# Reading an antibody interface on a nucleotidyltransferase domain

A proline set within a helix is the most distinctive residue of this site on the polymerase beta nucleotidyltransferase domain-containing protein from unclassified Spirochaetota. All structures here are modeled, so every binding effect is a prediction, not a measurement.

Target: MITKNEIKQKLREHSPLLKQYHVRRIGIFGSFVNGMQNEKSDIDLLVDFSDTITLFDYVHLADSITSFMNKNVDLIDVDGIRPVIKDHILNEVEWIEGL

Starting antibody Fv: VH: EVQLVQSGAEVKKPGASVKVSCKASGYDFDDYYIYWVRQAPGQGLEWIGEIFPESGSTNFNEKFKSRATLTVDTSTSTAYLELSSLRSEDTAVYYCARLGSSDYWGQGTLVTVSS VL: DIQMTQSPSSLSASVGDRVTITCKASQNIYIVLAWFQQKPGKAPKGLIRSASELLSGVPSRFSGSGSGTDFTLTISSLQPEDFATYYCQQKFPLSLTFGQGTKVEIK

Backbone model:
Amino acid sequence: MITKNEIKQKLREHSPLLKQYHVRRIGIFGSFVNGMQNEKSDIDLLVDFSDTITLFDYVHLADSITSFMNKNVDLIDVDGIRPVIKDHILNEVEWIEGL
Amino acid sequence: EVQLVQSGAEVKKPGASVKVSCKASGYDFDDYYIYWVRQAPGQGLEWIGEIFPESGSTNFNEKFKSRATLTVDTSTSTAYLELSSLRSEDTAVYYCARLGSSDYWGQGTLVTVSS
Amino acid sequence: DIQMTQSPSSLSASVGDRVTITCKASQNIYIVLAWFQQKPGKAPKGLIRSASELLSGVPSRFSGSGSGTDFTLTISSLQPEDFATYYCQQKFPLSLTFGQGTKVEIK
């Protein structure tokens, strides 16, 4: 089963792709951070963009990440988090260093 | 200071197995993929597979999936490639590598398969 | 599986020449492409990652371009130490595939 550290390394290996889509920072939250993941768990990623991107580009980015993870990815824009859960996610998220 | 040091040359007969080692030093072994690549005499590079030492997760070239086994020993920072049911066309130099923003390659291990 | 096709398979050139090598992917690999140099009897050496990003210590005469399916390695002014075989390599999404190589020989 893929681990949190493996997910981080895959993101680092694709950092130029992330930068091409204006990703300023990307982080992991949810089950892979709290240790409750199983084989069916989606990978929960939080993304912060340095510029506005189109919906078309957002979908392409999500598809690209899903492809190199070989696992379903739930890509959440930090600016799109529902207010009721925002503090919880931001306290939990582990941002990727070395992008 | 990152180094990948591989085991010595091997001579094998068809049908046998070979196990090549790759000892890593100078970095956190658990945190990076180890890639295995081979090169037959006079030919190009061919990817065999990769392993993430922390999780043991592997990914293989379909050509080798039924015959190749990748393992690690994290206590000795050593990766292993085992290739079974050897054929003469498996004669090649076998490399381990850590690829990414910086590339580190082992010195290569010549495996010769002859009757 | 993604196939990588390099052109030409070999070329002859003189010191000072501009050399261009192309690499074509069978499907979109975005910019997830690297270039390697290999001299006889030695392990490959990385030159470029992510289509255009020069690795540390690689001379500025090397450059890469392209995205999607069509990629180019350029050596702006060939030097004696640049006679070698060059490989492109993709790692997207899960498989790693090398081109067949381009041998650059002295004319």

Binder residues are marked HC (heavy chain) or LC (light chain) and numbered sequentially along each chain; unmarked residues are the target's. Each round is compared with the incumbent, the best design so far.

## Around E6 and S67

What follows from HC S to R at position 57 and LC I to L at position 31? The serine hydrogen-bonds to E6; the isoleucine rests on P16.

The pair is computed to be neutral and is not kept. HC R57 forms a salt bridge with E6 and LC L31 meets Q20, but HC Y33 loses its bond to K10, perhaps offsetting any gain.

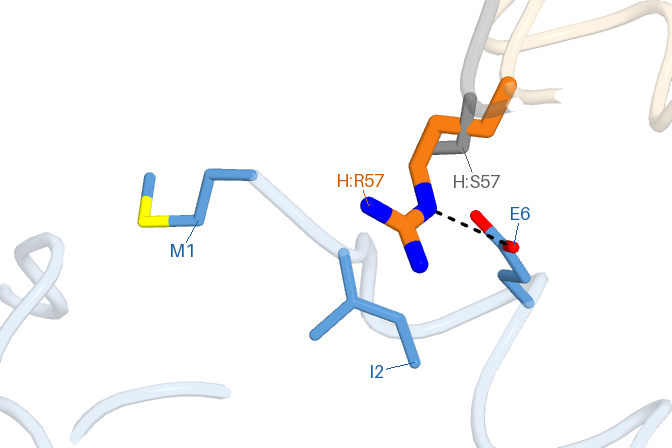
HC S to R at position 57 near M1, I2 and E6, with the old side chain gray, the new orange and target residues blue. The close-ups each come from a single predicted structure, whose polar contacts are dashed; only those that persist from model to model count as bonds in the text.

Suppose HC S to R at position 57 comes with HC S to D at position 55, where both serines bond to E6?

The result is computed to be strongly unfavorable, with no reliable pose. An acid beside E6 may be hard to accommodate in this setting.

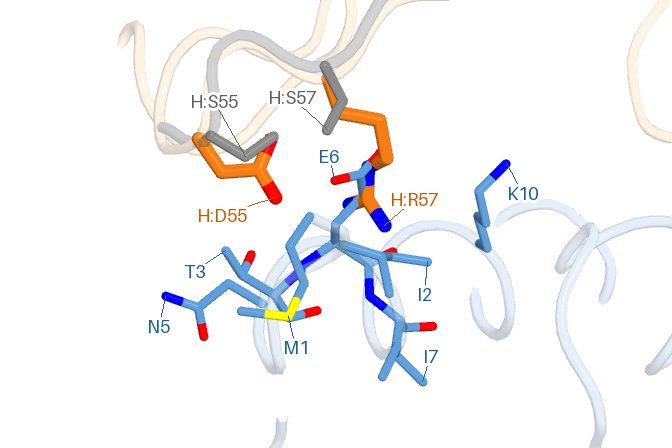
The HC 55 and 57 replacements near T3 and E6, overlaid on the earlier pose.

What about HC S to D at position 55, LC K to L at position 91 and LC P to S at position 93? The serine bonds to E6, the lysine grazes E13 and H14, and the proline contacts S67.

Together they are computed to be very unfavorable. No dependable complex emerges, so contacts cannot explain why.

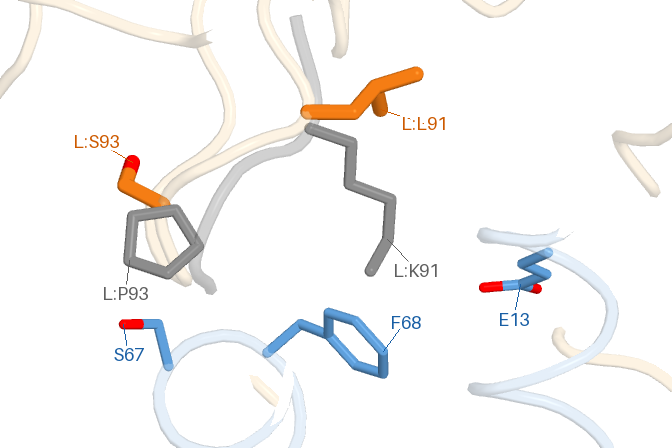
The LC 91 and 93 replacements near E13 and S67, overlaid on the earlier pose.

How do HC S to D at position 55, LC I to L at position 31 and LC P to S at position 93 fare? The originals touch E6, P16 and S67, respectively.

This set is computed to be highly unfavorable, again with an uncertain pose. The aspartate is common to these setbacks, though never tested alone.

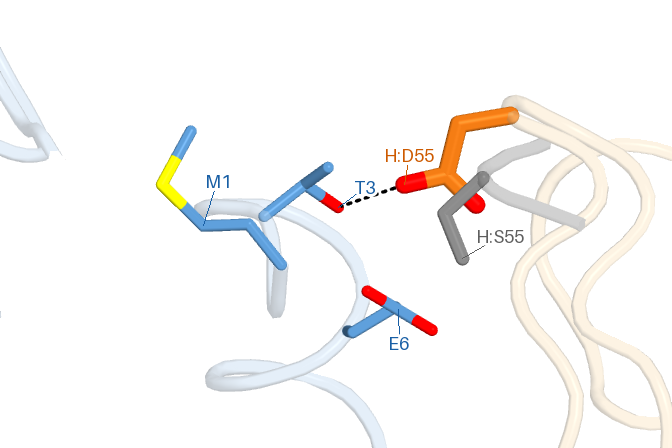
HC S to D at position 55 near T3 and E6.

What comes of LC S to G at position 50, which contacts P16, and LC L to N at position 94, which lies against F68 and N70?

The pair is computed to be strongly favorable and becomes the incumbent. LC N94 bonds to K10 and the S67 backbone, while LC G50 only skims P16 and LC I31 gains L17. Glycine may let the light chain settle, but neither replacement is isolated.

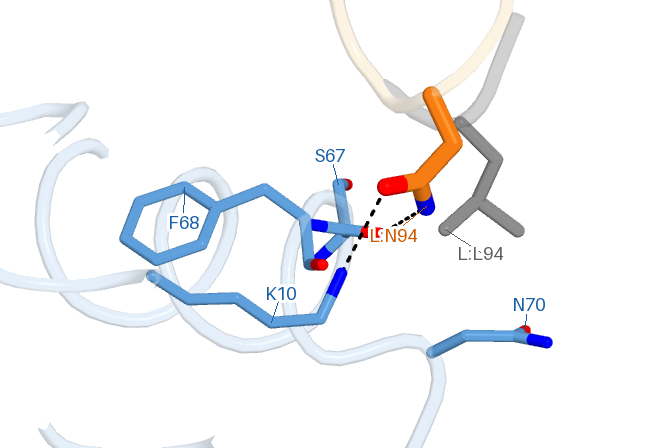
LC L to N at position 94 near K10, S67 and F68.

## Along the helices and the F68–N70 edge

Consider HC Y to V at position 32 and Y to W at position 33. The first tyrosine contacts Q9; the second bonds to E6 and lies across E6, Q9 and K10. What changes?

The effect is computed to be sharply unfavorable. HC V32 hardly reaches Q9, and HC W33 keeps only Q9. Tyrosine's ring and hydroxyl probably suit this polar helix face better.

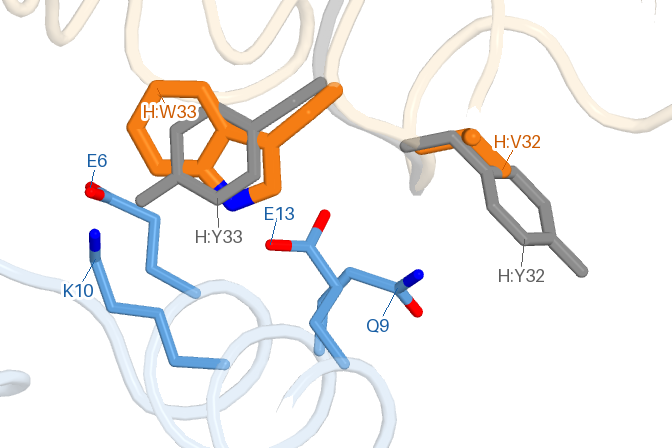
The HC 32 and 33 replacements near E6, Q9 and K10.

What happens with HC S to R at position 57, LC P to S at position 93 and LC N to L at position 94? These give up a bond to E6, contact with S67, and bonds to K10 and the S67 backbone.

The combination is computed to be favorable and takes over as incumbent. HC R57 pairs with E6 and lies along M1 and I2, LC L94 returns to N70, and HC E50 gains a salt bridge with K10. Charge pairing may help; the asparagine appears dispensable.

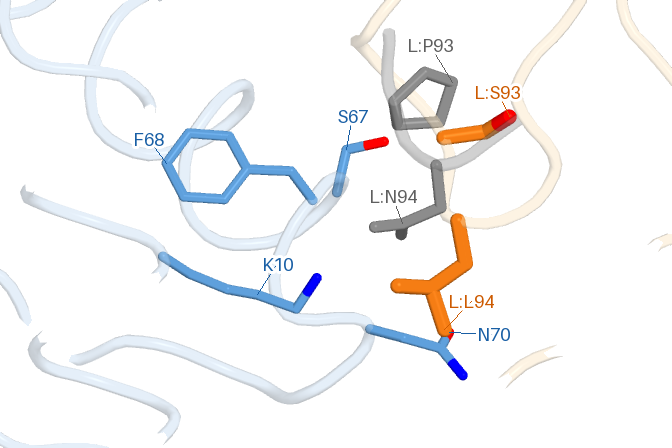
The LC 93 and 94 replacements near K10, S67 and N70.

How does the site take HC D to E at position 31, LC V to W at position 32 and LC R to K at position 49? The aspartate brushes Q9, the valine contacts L17, and the framework arginine contacts P16.

These are computed to be very unfavorable. LC W32 spreads over H14, P16 and L17, but LC K49 scarcely reaches P16, and other contacts with K19 and Q20 vanish. The bulky ring may displace its neighbors.

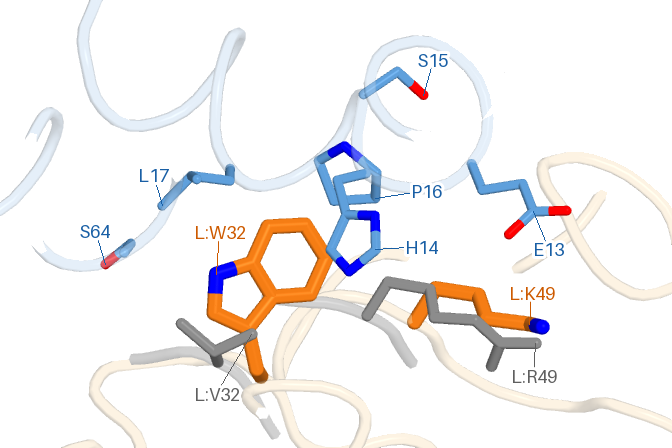
The LC 32 and 49 replacements near H14, P16 and L17.

What of HC Y to M at position 33, N to L at position 59 and S to K at position 101? The tyrosine spans E6, Q9 and K10, the asparagine grazes K10, and the serine contacts P16.

The outcome is computed to be heavily unfavorable. HC M33 loses Q9 and the E6 bond, while HC K101 leaves P16 for the backbone of target L99. Tyrosine's hydroxyl again seems to be missed.

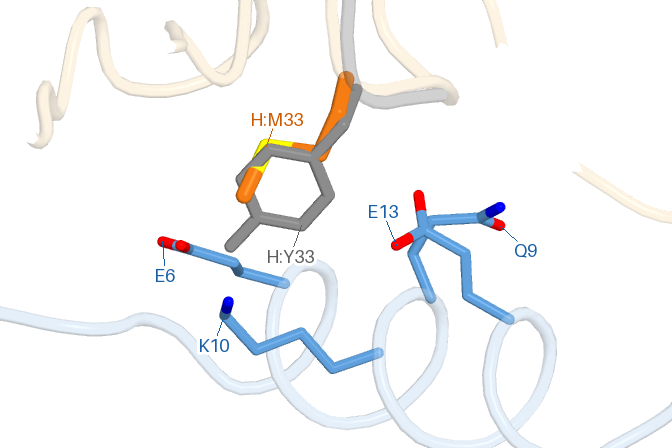
HC Y to M at position 33 near E6, Q9 and K10.

## From T3 to Q20

Where do HC E to D at position 50, S to N at position 55 and L to G at position 99 lead? The glutamate pairs with K10, the serine bonds to E6, and the leucine skims E13.

They are computed to be unfavorable. HC N55 bonds to T3 and E6, but HC D50 makes no stable contact, probably because it is too short to reach K10.

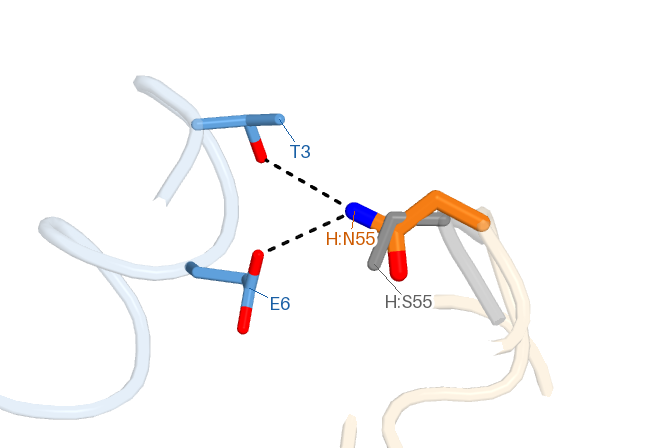
HC S to N at position 55 near T3 and E6.

What results from HC S to D at position 55, LC S to H at position 52 and LC K to L at position 91? The serines bond to E6 and Q20, respectively, and the lysine's backbone to H14.

Computed to be favorable, this set becomes the incumbent. LC H52 both bonds to and rests on Q20, and LC L91 lies against H14. HC D55 bonds to T3 but sits near the like-charged E6. Added packing may outweigh that repulsion; HC R57 could soften it, although it did not rescue the aspartate earlier.

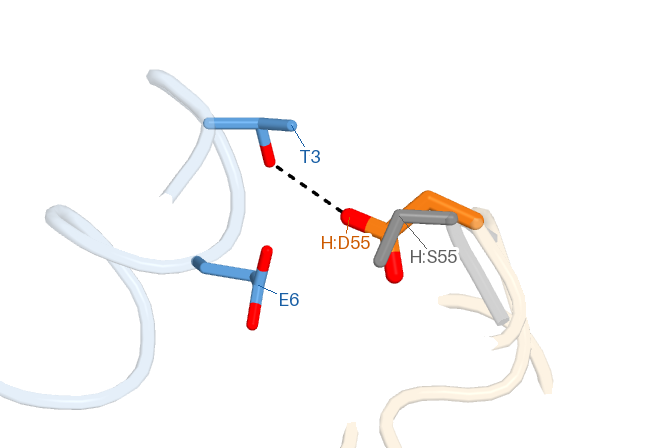
HC S to D at position 55 beside T3 and E6.

What do HC Y to F at position 35 and R to K at position 57 do? The tyrosine bonds to E13; the arginine pairs with E6 and bonds to the M1 backbone.

The pair is computed to be strongly unfavorable, leaving no trustworthy pose. Phenylalanine lacks the hydroxyl and lysine offers fewer bonding directions; either could matter.

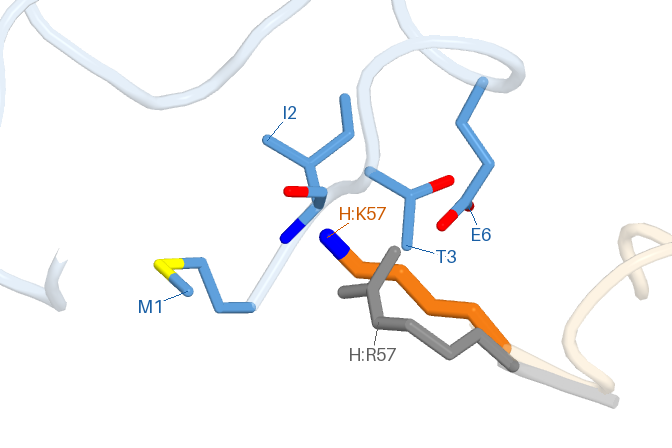
HC R to K at position 57 near M1 and E6, overlaid on the earlier pose.

And HC Y to H at position 33, HC F to V at position 52 and LC L to I at position 94? The two rings together cover N5, E6, Q9 and K10, while the leucine contacts N70.

This round is computed to be very unfavorable. HC H33 bonds to Q9 instead of E6, HC V52 retains only E6, and LC I94 hardly meets N70. Smaller side chains likely cover the helix poorly.

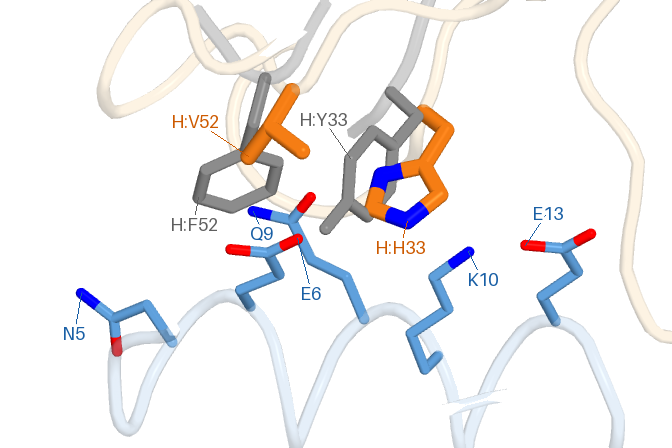
The HC 33 and 52 replacements near N5, E6, Q9 and K10.

What follows LC V to A at position 32, H to S at position 52 and E to D at position 53? The valine contacts L17, the histidine engages Q20, and the glutamate pairs with K19 and bonds to Q20.

The shortening is computed to be unfavorable. LC A32 only grazes L17, LC S52 keeps its bond without the packing, and LC D53 retains just P16. Reach seems to matter here.

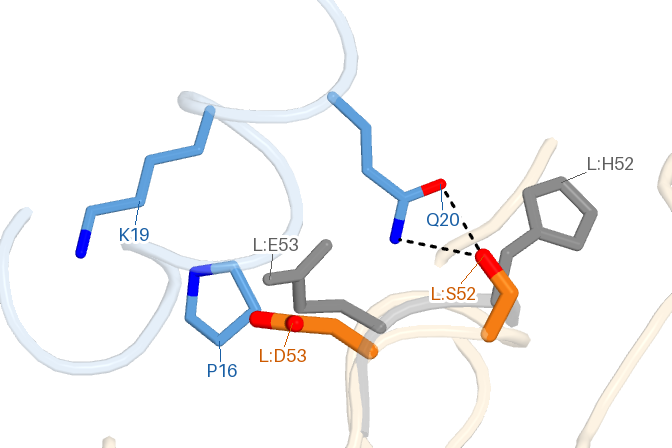
The LC 52 and 53 replacements near P16, K19 and Q20.

## Across the first helix and the H60–F68 face

How do HC F to H at position 52, LC Y to R at position 30 and LC L to P at position 55 perform? The phenylalanine covers N5, E6 and Q9, the tyrosine contacts H60 and bonds to D63, and the leucine brushes P16.

They are computed to be highly unfavorable, and the pose is unresolved. Altered ring packing or a backbone constrained by proline could be responsible.

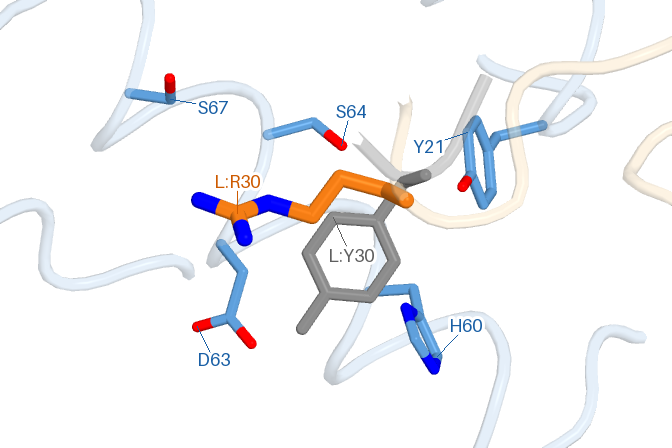
LC Y to R at position 30 near H60 and D63.

What about HC Y to E at position 32, F to L at position 52 and G to S at position 100? Both rings contact Q9, and the glycine skims E13.

The effect is computed to be strongly unfavorable, without a credible pose. Losing aromatic cover is a plausible cause.

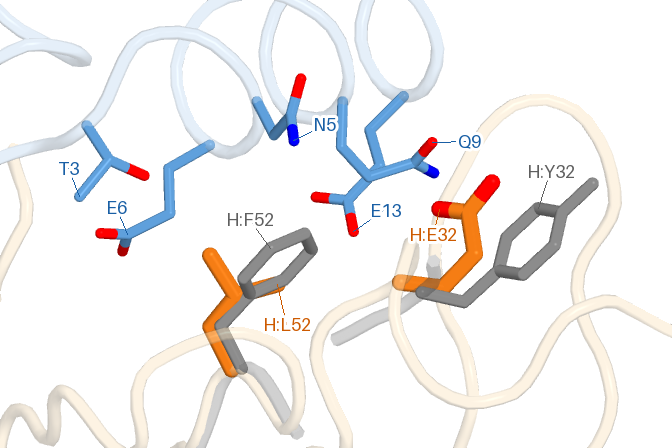
The HC 32 and 52 replacements near N5, E6 and Q9, overlaid on the earlier pose.

What comes of HC S to T at position 101 and LC F to Y at position 92? The serine contacts P16; the phenylalanine lies on S64 and S67, with backbone bonds to S67 and F68.

The pair is computed to be neutral, so the incumbent stays. Both residues keep their contacts, suggesting that the added groups are merely tolerated.

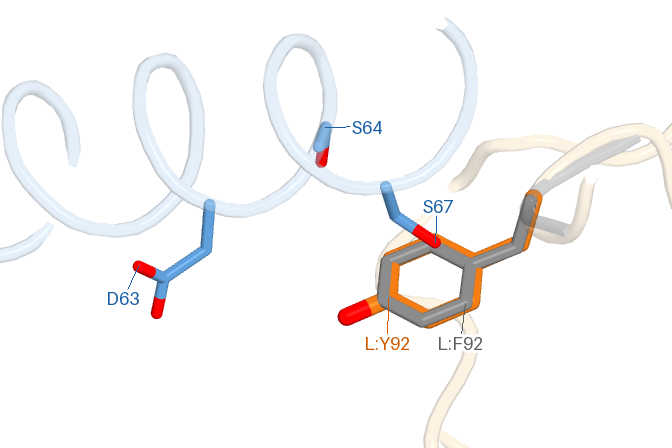
LC F to Y at position 92 near S64 and S67.

## The whole interface

The best design comes from the eleventh round and is computed to be much more favorable than the start. It carries HC D55 and R57 with LC G50, H52, L91 and S93.

Final design: VH: EVQLVQSGAEVKKPGASVKVSCKASGYDFDDYYIYWVRQAPGQGLEWIGEIFPEDGRTNFNEKFKSRATLTVDTSTSTAYLELSSLRSEDTAVYYCARLGSSDYWGQGTLVTVSS VL: DIQMTQSPSSLSASVGDRVTITCKASQNIYIVLAWFQQKPGKAPKGLIRGAHELLSGVPSRFSGSGSGTDFTLTISSLQPEDFATYYCQQLFSLSLTFGQGTKVEIK

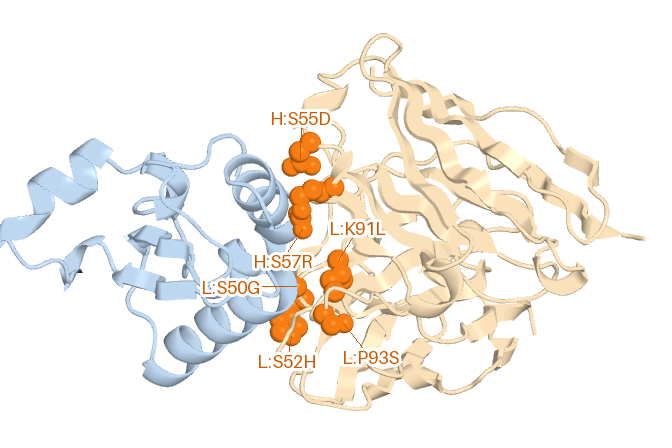
The final complex, with the target pale blue, the binder pale orange and changed side chains as orange spheres.

The predictions favor aromatic cover over N5 to K10 from HC Y32, Y33 and F52, with hydroxyls from HC Y33 and Y35 for E6 and E13. They favor long, complementary charges: HC R57 for E6, HC E50 for K10 and LC E53 for K19.

On the light chain, the preferred pattern is glycine at 50 beside P16, valine at 32 on L17, histidine at 52 on Q20 and leucine at 91 on H14. LC Y30 meets D63, and either phenylalanine or tyrosine serves at LC 92.

The predictions argue against shortening the paired acids, replacing the heavy-chain rings or crowding LC 32, and aspartate at HC 55 appears to depend on context. Because replacements came in groups, each individual preference remains an inference.